Reading an Acidic, Glycine-Rich Edge: A Nanobody Against a VOC Domain-Containing Protein

The target is a VOC domain-containing protein, and the site on it poses a mixed chemical problem. A loop carries two acidic side chains beside a pair of glycines, which offer backbone but almost no side chain to hold. Around it lie small nonpolar helix residues, and next to it a strand surface where an aromatic ring sits near both positive and negative charge. A binder must satisfy charge, exposed backbone and greasy surface together. The binder here is a nanobody, which meets the target through three loops, CDR1, CDR2 and CDR3. Structures and outcomes alike are computed by a prediction model; nothing here is measured in an assay.

Target sequence: MQPHFTGTSLITDDVPALAAFYAAVLDADVEGGAPFARVLIPGAVLSFDSTQGMESMVPGAMAGAAGGGFTLEFQVTDVDARHERLLAQGIEILKPPTTQPWGRRSVWLRDPDGNIINLYQEA
Starting nanobody: QVQLQESGGGSVQAGGSLRLSCVASGSFSFFLPMDWYRQAPGKQRELVAGITYLGRTKYGDFVKGRFTISRDNAKNTVYLQMDSLKPEDTAVYYCAARELVSRYDTEIYWGHGTQVTVSS

Backbone model:
Amino acid sequence: MQPHFTGTSLITDDVPALAAFYAAVLDADVEGGAPFARVLIPGAVLSFDSTQGMESMVPGAMAGAAGGGFTLEFQVTDVDARHERLLAQGIEILKPPTTQPWGRRSVWLRDPDGNIINLYQEA
Amino acid sequence: QVQLQESGGGSVQAGGSLRLSCVASGSFSFFLPMDWYRQAPGKQRELVAGITYLGRTKYGDFVKGRFTISRDNAKNTVYLQMDSLKPEDTAVYYCAARELVSRYDTEIYWGHGTQVTVSS
């Protein structure tokens, strides 16, 4: 059987805050607790684990871990409407909605931990 | 740790209404799904209604539109409005909260229960 990509977990020192950010940005429900949470979206699991939870699961895993080096990409229906909502929420925009030559329209932002997010709409 | 405190139970005539409340307190996250269960004498505990943090609801089949679950996140309170009550609804009603405590583990916290008695 081929591997299935099932999702990713963001390791953070403040699970409630980071999960709330993604719930708001993605307009999605959330379930969890202070040590661990998941945003409820279709496709793949987006979850949030405390640094302590990660260390308990895999001792030493956070030693030498570097932040960043990836993007999180979410397809949305209307990037421009989404952008207006992000501005109303006071979220810093790295790059405003811009359409690429091949038709994809993207807005780029950071989460509270500095991770890079692309919300995009296909042409 | 999550502590749950139910209120609003009591006795009512058939066809009447009651509103149950459950206040969550303690050291917990902000995103707890909350449920109401009930248990009649000699029966298994059964789901009455559940609600997610953003208000998605589910109901046990026997509810048939008679009960409504809602929540007030600012007060950490979940409500169960019970209308058109029947003698078959007589039970102890329990509030429950589900907390994800790790990637693999979920804790279920139970309230003490509140008695609902429906007279014919």

Both chains are numbered sequentially from their first residue, so the nanobody numbers follow no antibody scheme. In the starting model, CDR1 lays Phe30 and Phe31 against the target's Pro16, and Phe31 also covers Ala19, Ala20, Val30 and Glu31. In CDR2, Thr52 hydrogen-bonds to the target's Asp29 and Arg56 forms a salt bridge with it. In CDR3, Leu100 lies against Glu31, Gly32, Phe36 and Arg38 of the target, while Arg103 pairs with Asp49 and Tyr104 meets Met57.

1. The first change is Y53H, in CDR2. The design ranks worse than the start, which remains the running best. Tyr53 has no lasting contact with the target in the starting model, and with His53 the model finds no binding pose it can trust. Histidine is smaller and more polar than tyrosine, but the contacts do not explain the loss.

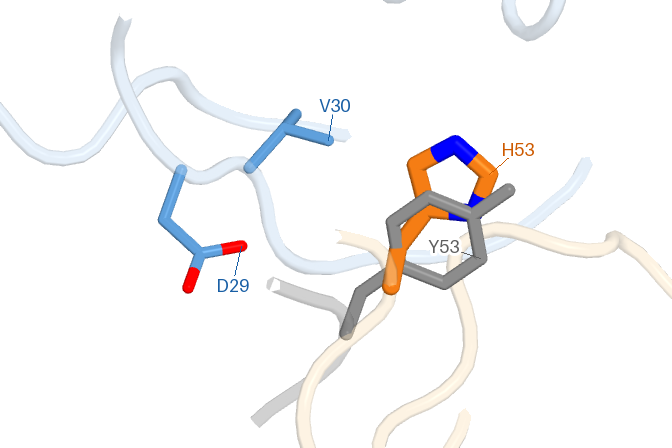
Close-up of Y53H, with the old side chain gray, the new one orange, and the target's Asp29 and Val30 in blue. Here and below, any dashes link polar atoms that lie close in one sampled model; the text follows the consensus of the predictions, so the two can differ.

2. E99L replaces an acidic residue of CDR3 with a nonpolar one. It scores below the running best, which is unchanged. Glu99 only grazes the target's Gly33 and Pro35, and the model does not settle on a dependable pose for Leu99. So slight a contact gives no clear reason for the result.

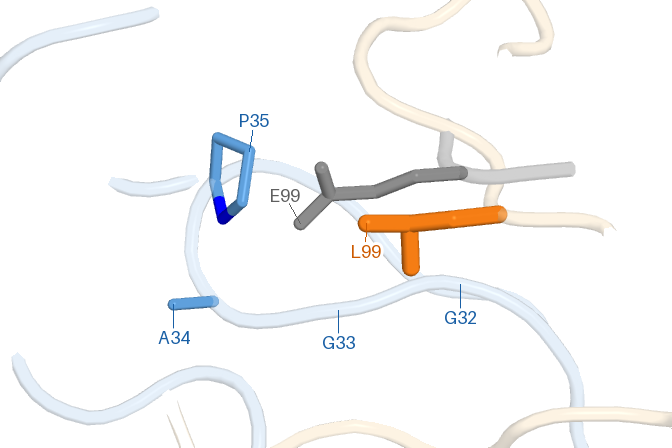
Close-up of E99L, with the target's Gly32, Gly33, Ala34 and Pro35 drawn.

3. F31S + L100K alters CDR1 and CDR3 together. The pair is predicted to bind worse, and the running best stays in place. Phe31 covers the target's Pro16, Ala19, Ala20, Val30 and Glu31, and its backbone hydrogen-bonds with that of Gly32; Leu100 rests on Glu31, Gly32, Phe36 and Arg38. No reliable pose replaces these contacts. A likely reason is that both changes trade nonpolar surface for polar or charged groups, though the pair cannot show which one matters more.

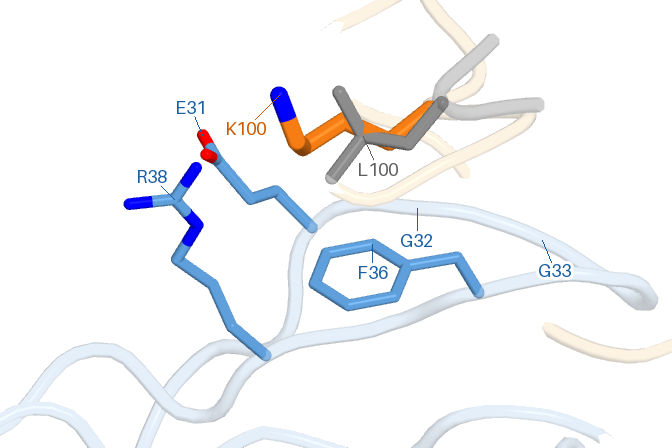
Close-up of L100K, with the target's Glu31, Gly32, Gly33, Phe36 and Arg38 drawn.

4. G55K + L100M joins a change in CDR2 to another at the CDR3 position just tested. This design also ranks worse, so the start is still the running best. Gly55 lightly touches the target's Asp29, and Leu100 has the contacts described above; the new pose is too uncertain to read. Lysine near an aspartate and methionine in place of leucine both look reasonable on paper, so the contacts leave the result unexplained, and neither change can be singled out.

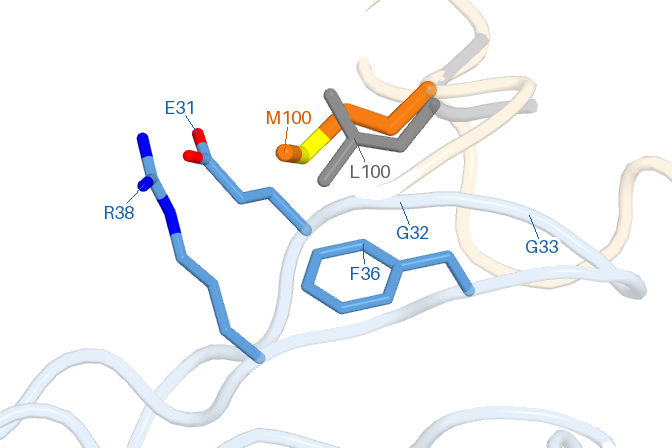
Close-up of L100M, with the target's Glu31, Gly32, Gly33, Phe36 and Arg38 drawn.

5. F30N swaps an aromatic ring in CDR1 for a small polar amide. The design ranks better than the start and becomes the running best. Phe30 touches only the target's Pro16. Asn30 keeps that contact and adds Gly33, its side chain hydrogen-bonds to the backbone of Ala34, and its own backbone pairs with that of Gly32. Neighbouring Phe31 gives up its contact with Ala19. The gain probably reflects a polar side chain suiting a stretch of target that offers mostly backbone.

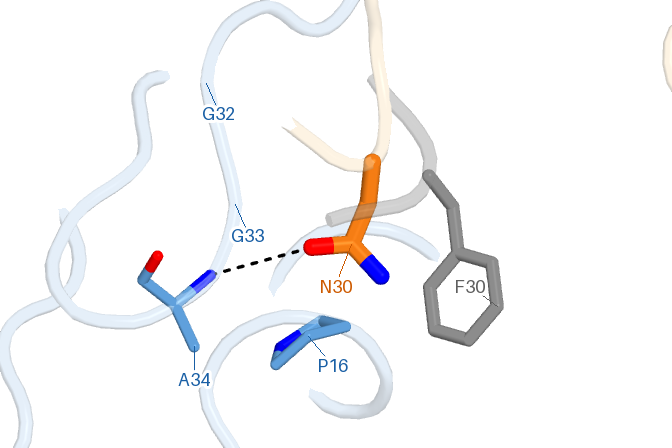
Close-up of F30N, with the target's Pro16, Gly32, Gly33 and Ala34 drawn.

6. V101I + S102G makes two small changes side by side in CDR3. The design scores level with the running best, near enough, and is not carried forward. Val101 and Ser102 each brush the target's Phe36. Ile101 has no lasting contact, while Gly102 still brushes the same ring. With so little contact before or after, a flat result is unsurprising.

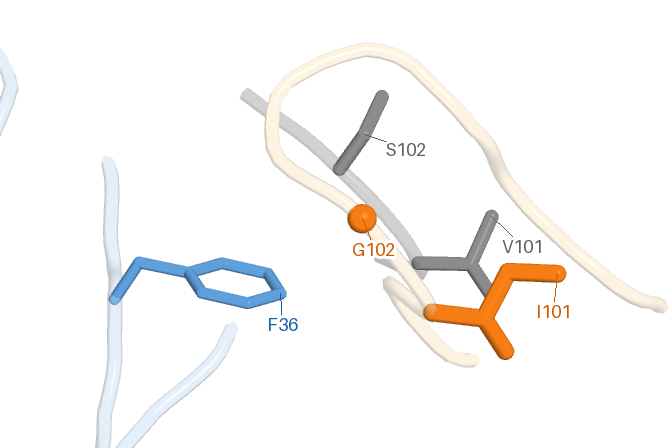
Close-up of V101I + S102G, with the target's Phe36 drawn.

7. T52Y puts a large aromatic residue in the middle of CDR2. The design ranks far better and is the new running best, now carrying Asn30 and Tyr52. Thr52 hydrogen-bonds to the target's Asp29 and lies against it; Tyr52 covers Asp29, Glu31 and Leu40. The backbones of Tyr53, Leu54 and Gly55 now hydrogen-bond to Asp29 as well, while the salt bridge from Arg56 disappears. The broader reach of the tyrosine ring is a plausible source of the gain, and it evidently outweighs the lost salt bridge in the prediction.

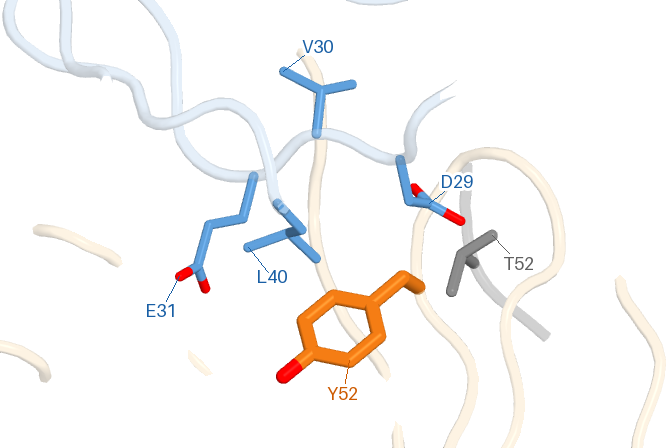
Close-up of T52Y, with the target's Asp29, Val30, Glu31 and Leu40 drawn.

8. L54W enlarges another CDR2 side chain. This time the design ranks worse, and the running best is kept. Leu54 lies against the target's Asp29 and Val30, and its backbone hydrogen-bonds to Asp29. Trp54 keeps the hydrogen bond and the contact with Asp29 but loses Val30. The bulkier ring may fit less well here, though one lost contact is thin evidence.

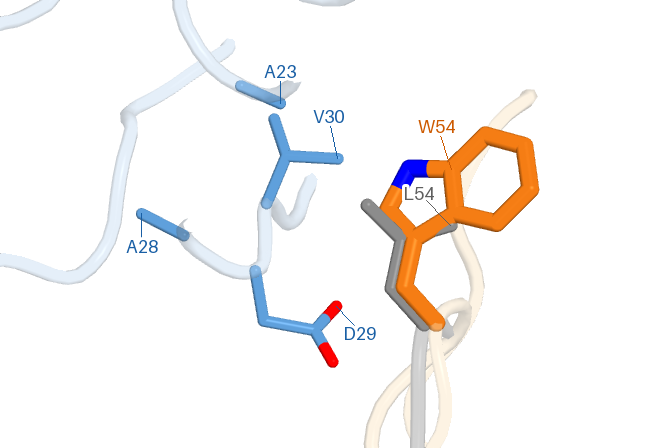
Close-up of L54W, with the target's Ala23, Ala28, Asp29 and Val30 drawn.

9. F31A + R103Y changes one residue in CDR1 and one in CDR3. The design scores far below the running best, which stands. Phe31 now covers the target's Pro16, Val30, Glu31 and Gly32, with its backbone bonded to that of Gly32; Arg103 lies on Phe36 and forms a salt bridge with Asp49. The model offers no trustworthy pose for the pair. Alanine gives up most of the nonpolar surface, and tyrosine cannot supply the positive charge that Asp49 attracts; either loss could contribute, and the trial does not separate them.

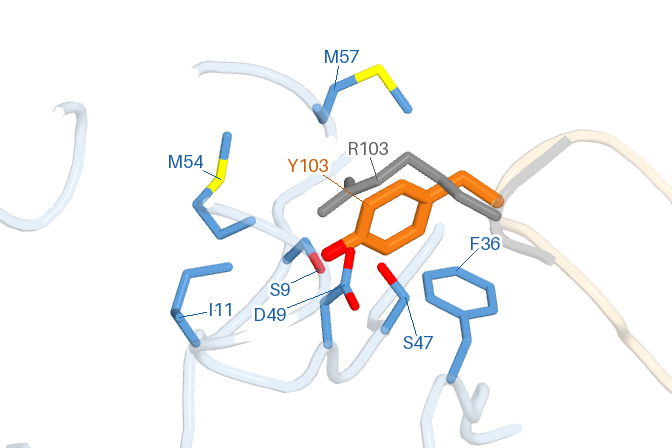
Close-up of R103Y, with the variant laid onto the earlier design's pose and the target's Ser9, Ile11, Phe36, Ser47, Asp49, Met54 and Met57 drawn.

10. N30Y + Y53V returns an aromatic residue to CDR1 and trims one in CDR2. It is predicted to bind far worse, and the running best does not move. Tyr30 keeps the target's Pro16 and the backbone pairing with Gly32, but loses Gly33 and the side-chain hydrogen bond to Ala34's backbone. Val53 loses Tyr53's contact with Val30 and its backbone hydrogen bond to Asp29. Elsewhere Arg56 turns to Asp27 and Tyr104 gains Val45, while Tyr52 loses Glu31, Gly55 its bond to Asp29, and Arg103 its contact with Phe36. The interface seems to shift as a whole, so the blame cannot be divided between the two changes.

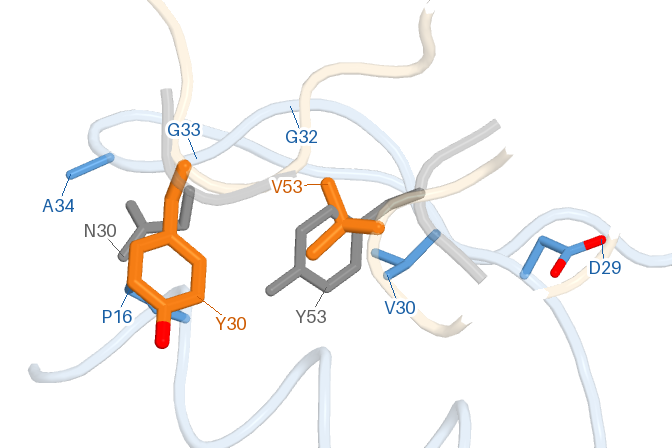
Close-up of N30Y + Y53V, with the target's Pro16, Asp29, Val30, Gly32, Gly33 and Ala34 drawn.

11. Y53R + L100G again pairs CDR2 with CDR3. The result is far worse than the running best, which is retained. Tyr53 contributes a contact with the target's Val30 and a backbone hydrogen bond to Asp29, and Leu100 still covers Glu31, Gly32, Phe36 and Arg38. No pose is predicted with confidence for the new pair. Glycine has no side chain with which to cover that surface, a probable handicap, but the share owed to Arg53 remains unknown.

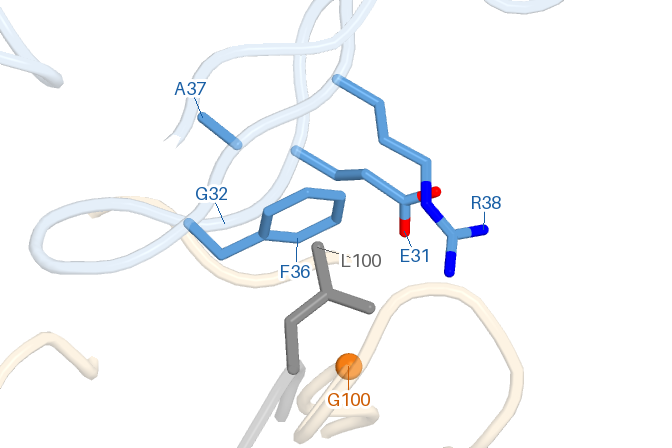
Close-up of L100G, with the variant laid onto the earlier design's pose and the target's Glu31, Gly32, Phe36, Ala37 and Arg38 drawn.

12. Y52N puts a small polar residue where the running best has a tyrosine. The design ranks worse and is set aside. Asn52 hydrogen-bonds to the target's Asp29 but no longer covers Asp29, Glu31 or Leu40. Leu54 loses its contacts with Asp29, and Tyr53 its backbone bond there, although Ser29 and Phe31 pick up contacts with Gly32, Ala19 and Ala20. The likely lesson is that a hydrogen bond to Asp29 does not replace the ring's wider coverage.

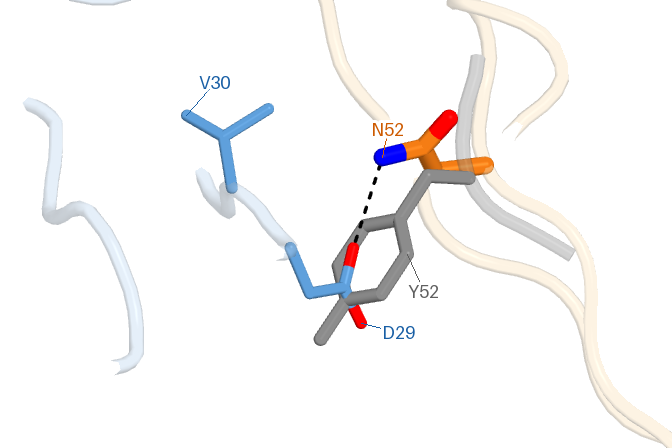
Close-up of Y52N, with the old binder laid onto the new pose and the target's Asp29 and Val30 drawn.

13. F31W exchanges one aromatic residue of CDR1 for a larger one. The design ranks about equal to the running best, so Phe31 stays. Trp31 keeps every contact of Phe31, including the backbone pairing with the target's Gly32, and adds Ala19, Ala20, Gly33 and Ala37. Those extra contacts bring no predicted advantage, and the model does not show why.

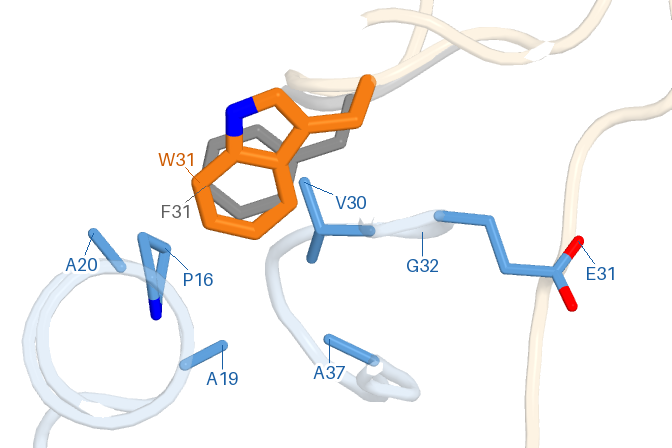
Close-up of F31W, with the target's Pro16, Ala19, Ala20, Val30, Glu31, Gly32 and Ala37 drawn.

14. S29G removes a small side chain from CDR1. The design ranks far worse, and the running best is unchanged. Ser29 lies against the target's Gly32; Gly29 only skims Gly32 and Gly33, and Tyr52 loses its contact with Glu31. Glycine also makes a loop more flexible, which may add to the cost, but the visible losses look small for so large a drop.

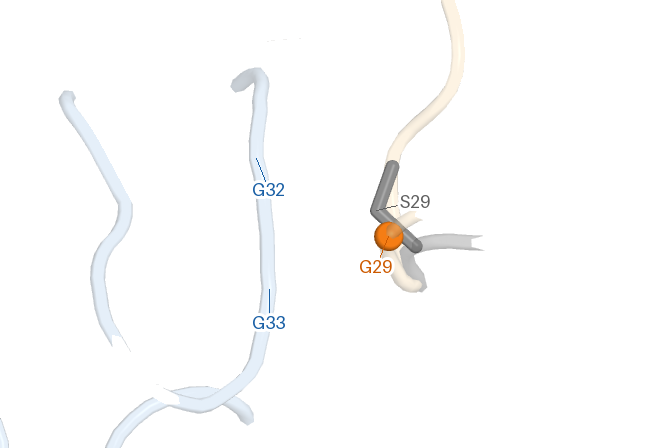
Close-up of S29G, with the target's Gly32 and Gly33 drawn.

15. F31Q places a polar amide at the CDR1 position that holds a phenylalanine. It scores far below the running best, which keeps Phe31. That ring covers the target's Pro16, Val30, Glu31 and Gly32, and the model gives no firm pose once Gln31 replaces it. As the only change, it points to position 31 itself: a polar chain is probably a poor substitute for an aromatic ring against this partly nonpolar surface.

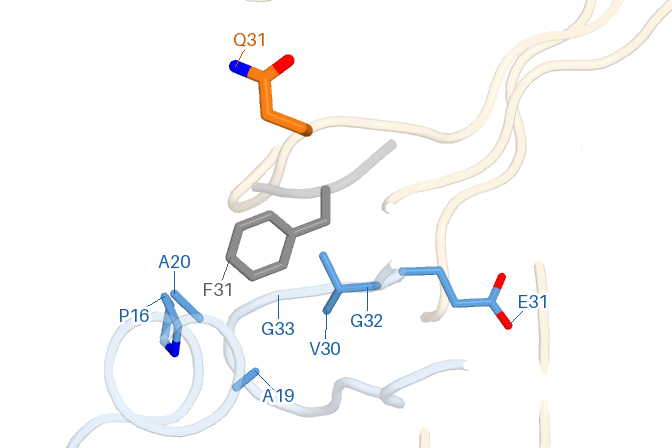
Close-up of F31Q, with the variant laid onto the earlier design's pose and the target's Pro16, Ala19, Ala20, Val30, Glu31, Gly32 and Gly33 drawn.

16. L100W + V101L enlarges two neighbouring nonpolar residues of CDR3. The design ranks better and becomes the running best. Leu100 covers the target's Glu31, Gly32, Phe36 and Arg38; Trp100 gives up Gly32, keeps the rest and adds a hydrogen bond to Glu31. Leu101 barely reaches Pro35, where Val101 has no lasting contact. Arg98 gains a salt bridge with Glu31, while Ser29 loses its contact with Gly32 and Asn30 its bond to Ala34's backbone. Tryptophan's larger ring is a plausible contributor, but the two changes are not tested apart.

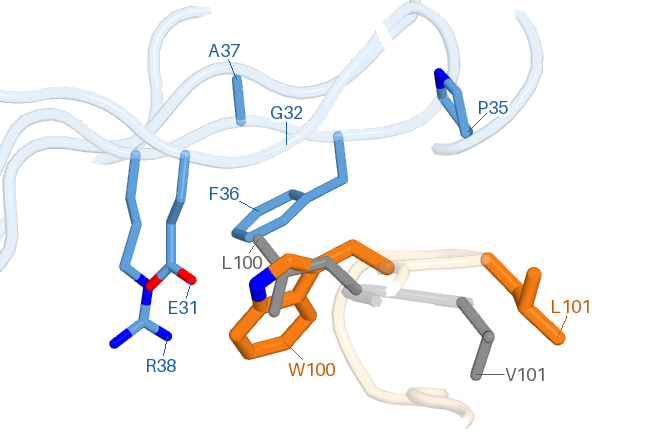
Close-up of L100W + V101L, with the target's Glu31, Gly32, Pro35, Phe36, Ala37 and Arg38 drawn.

This last design is the overall best, and it ranks far better than the start. It carries F30N + T52Y + L100W + V101L.

Final nanobody: QVQLQESGGGSVQAGGSLRLSCVASGSFSNFLPMDWYRQAPGKQRELVAGIYYLGRTKYGDFVKGRFTISRDNAKNTVYLQMDSLKPEDTAVYYCAAREWLSRYDTEIYWGHGTQVTVSS

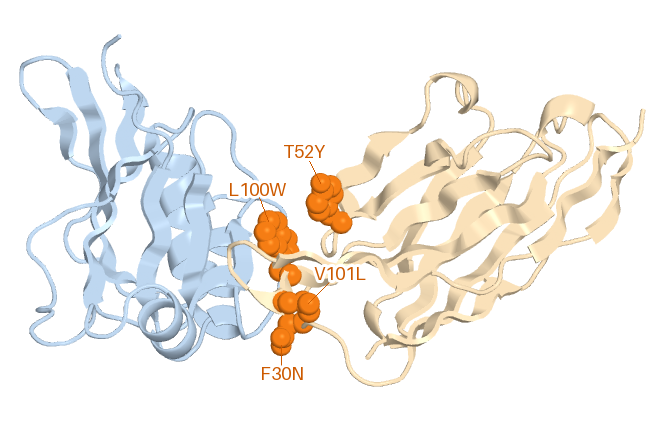
The whole final complex, with the target pale blue, the binder pale orange, and the side chains that differ from the start shown as orange spheres.

What this target wants from a binder, as far as the predictions favor anything, is broad aromatic cover beside well-placed polar groups. At binder position 31 they favor an aromatic residue: phenylalanine and tryptophan rank alike, glutamine alone ranks far worse, and serine and alanine fail in pairs. Position 52 favors tyrosine over threonine or asparagine, both of which can hydrogen-bond to the target's Asp29 but cover less. Position 30 favors asparagine over phenylalanine; tyrosine there is tested only beside a second change. Size is not a general remedy, since tryptophan at position 54 ranks below leucine.

Position 100 seems to want a large nonpolar or aromatic side chain facing the target's Glu31, Phe36 and Arg38. Tryptophan appears in the best design, while lysine, methionine and glycine appear in worse ones, but always with a partner change. Ser29 is worth keeping, and so is Tyr53, whose replacement by histidine alone ranks worse. Arg103 matches the negative charge of the target's Asp49, though its value is never tested alone. The things to avoid are polar substitutions at position 31, loss of the ring at position 52, and glycine at position 29.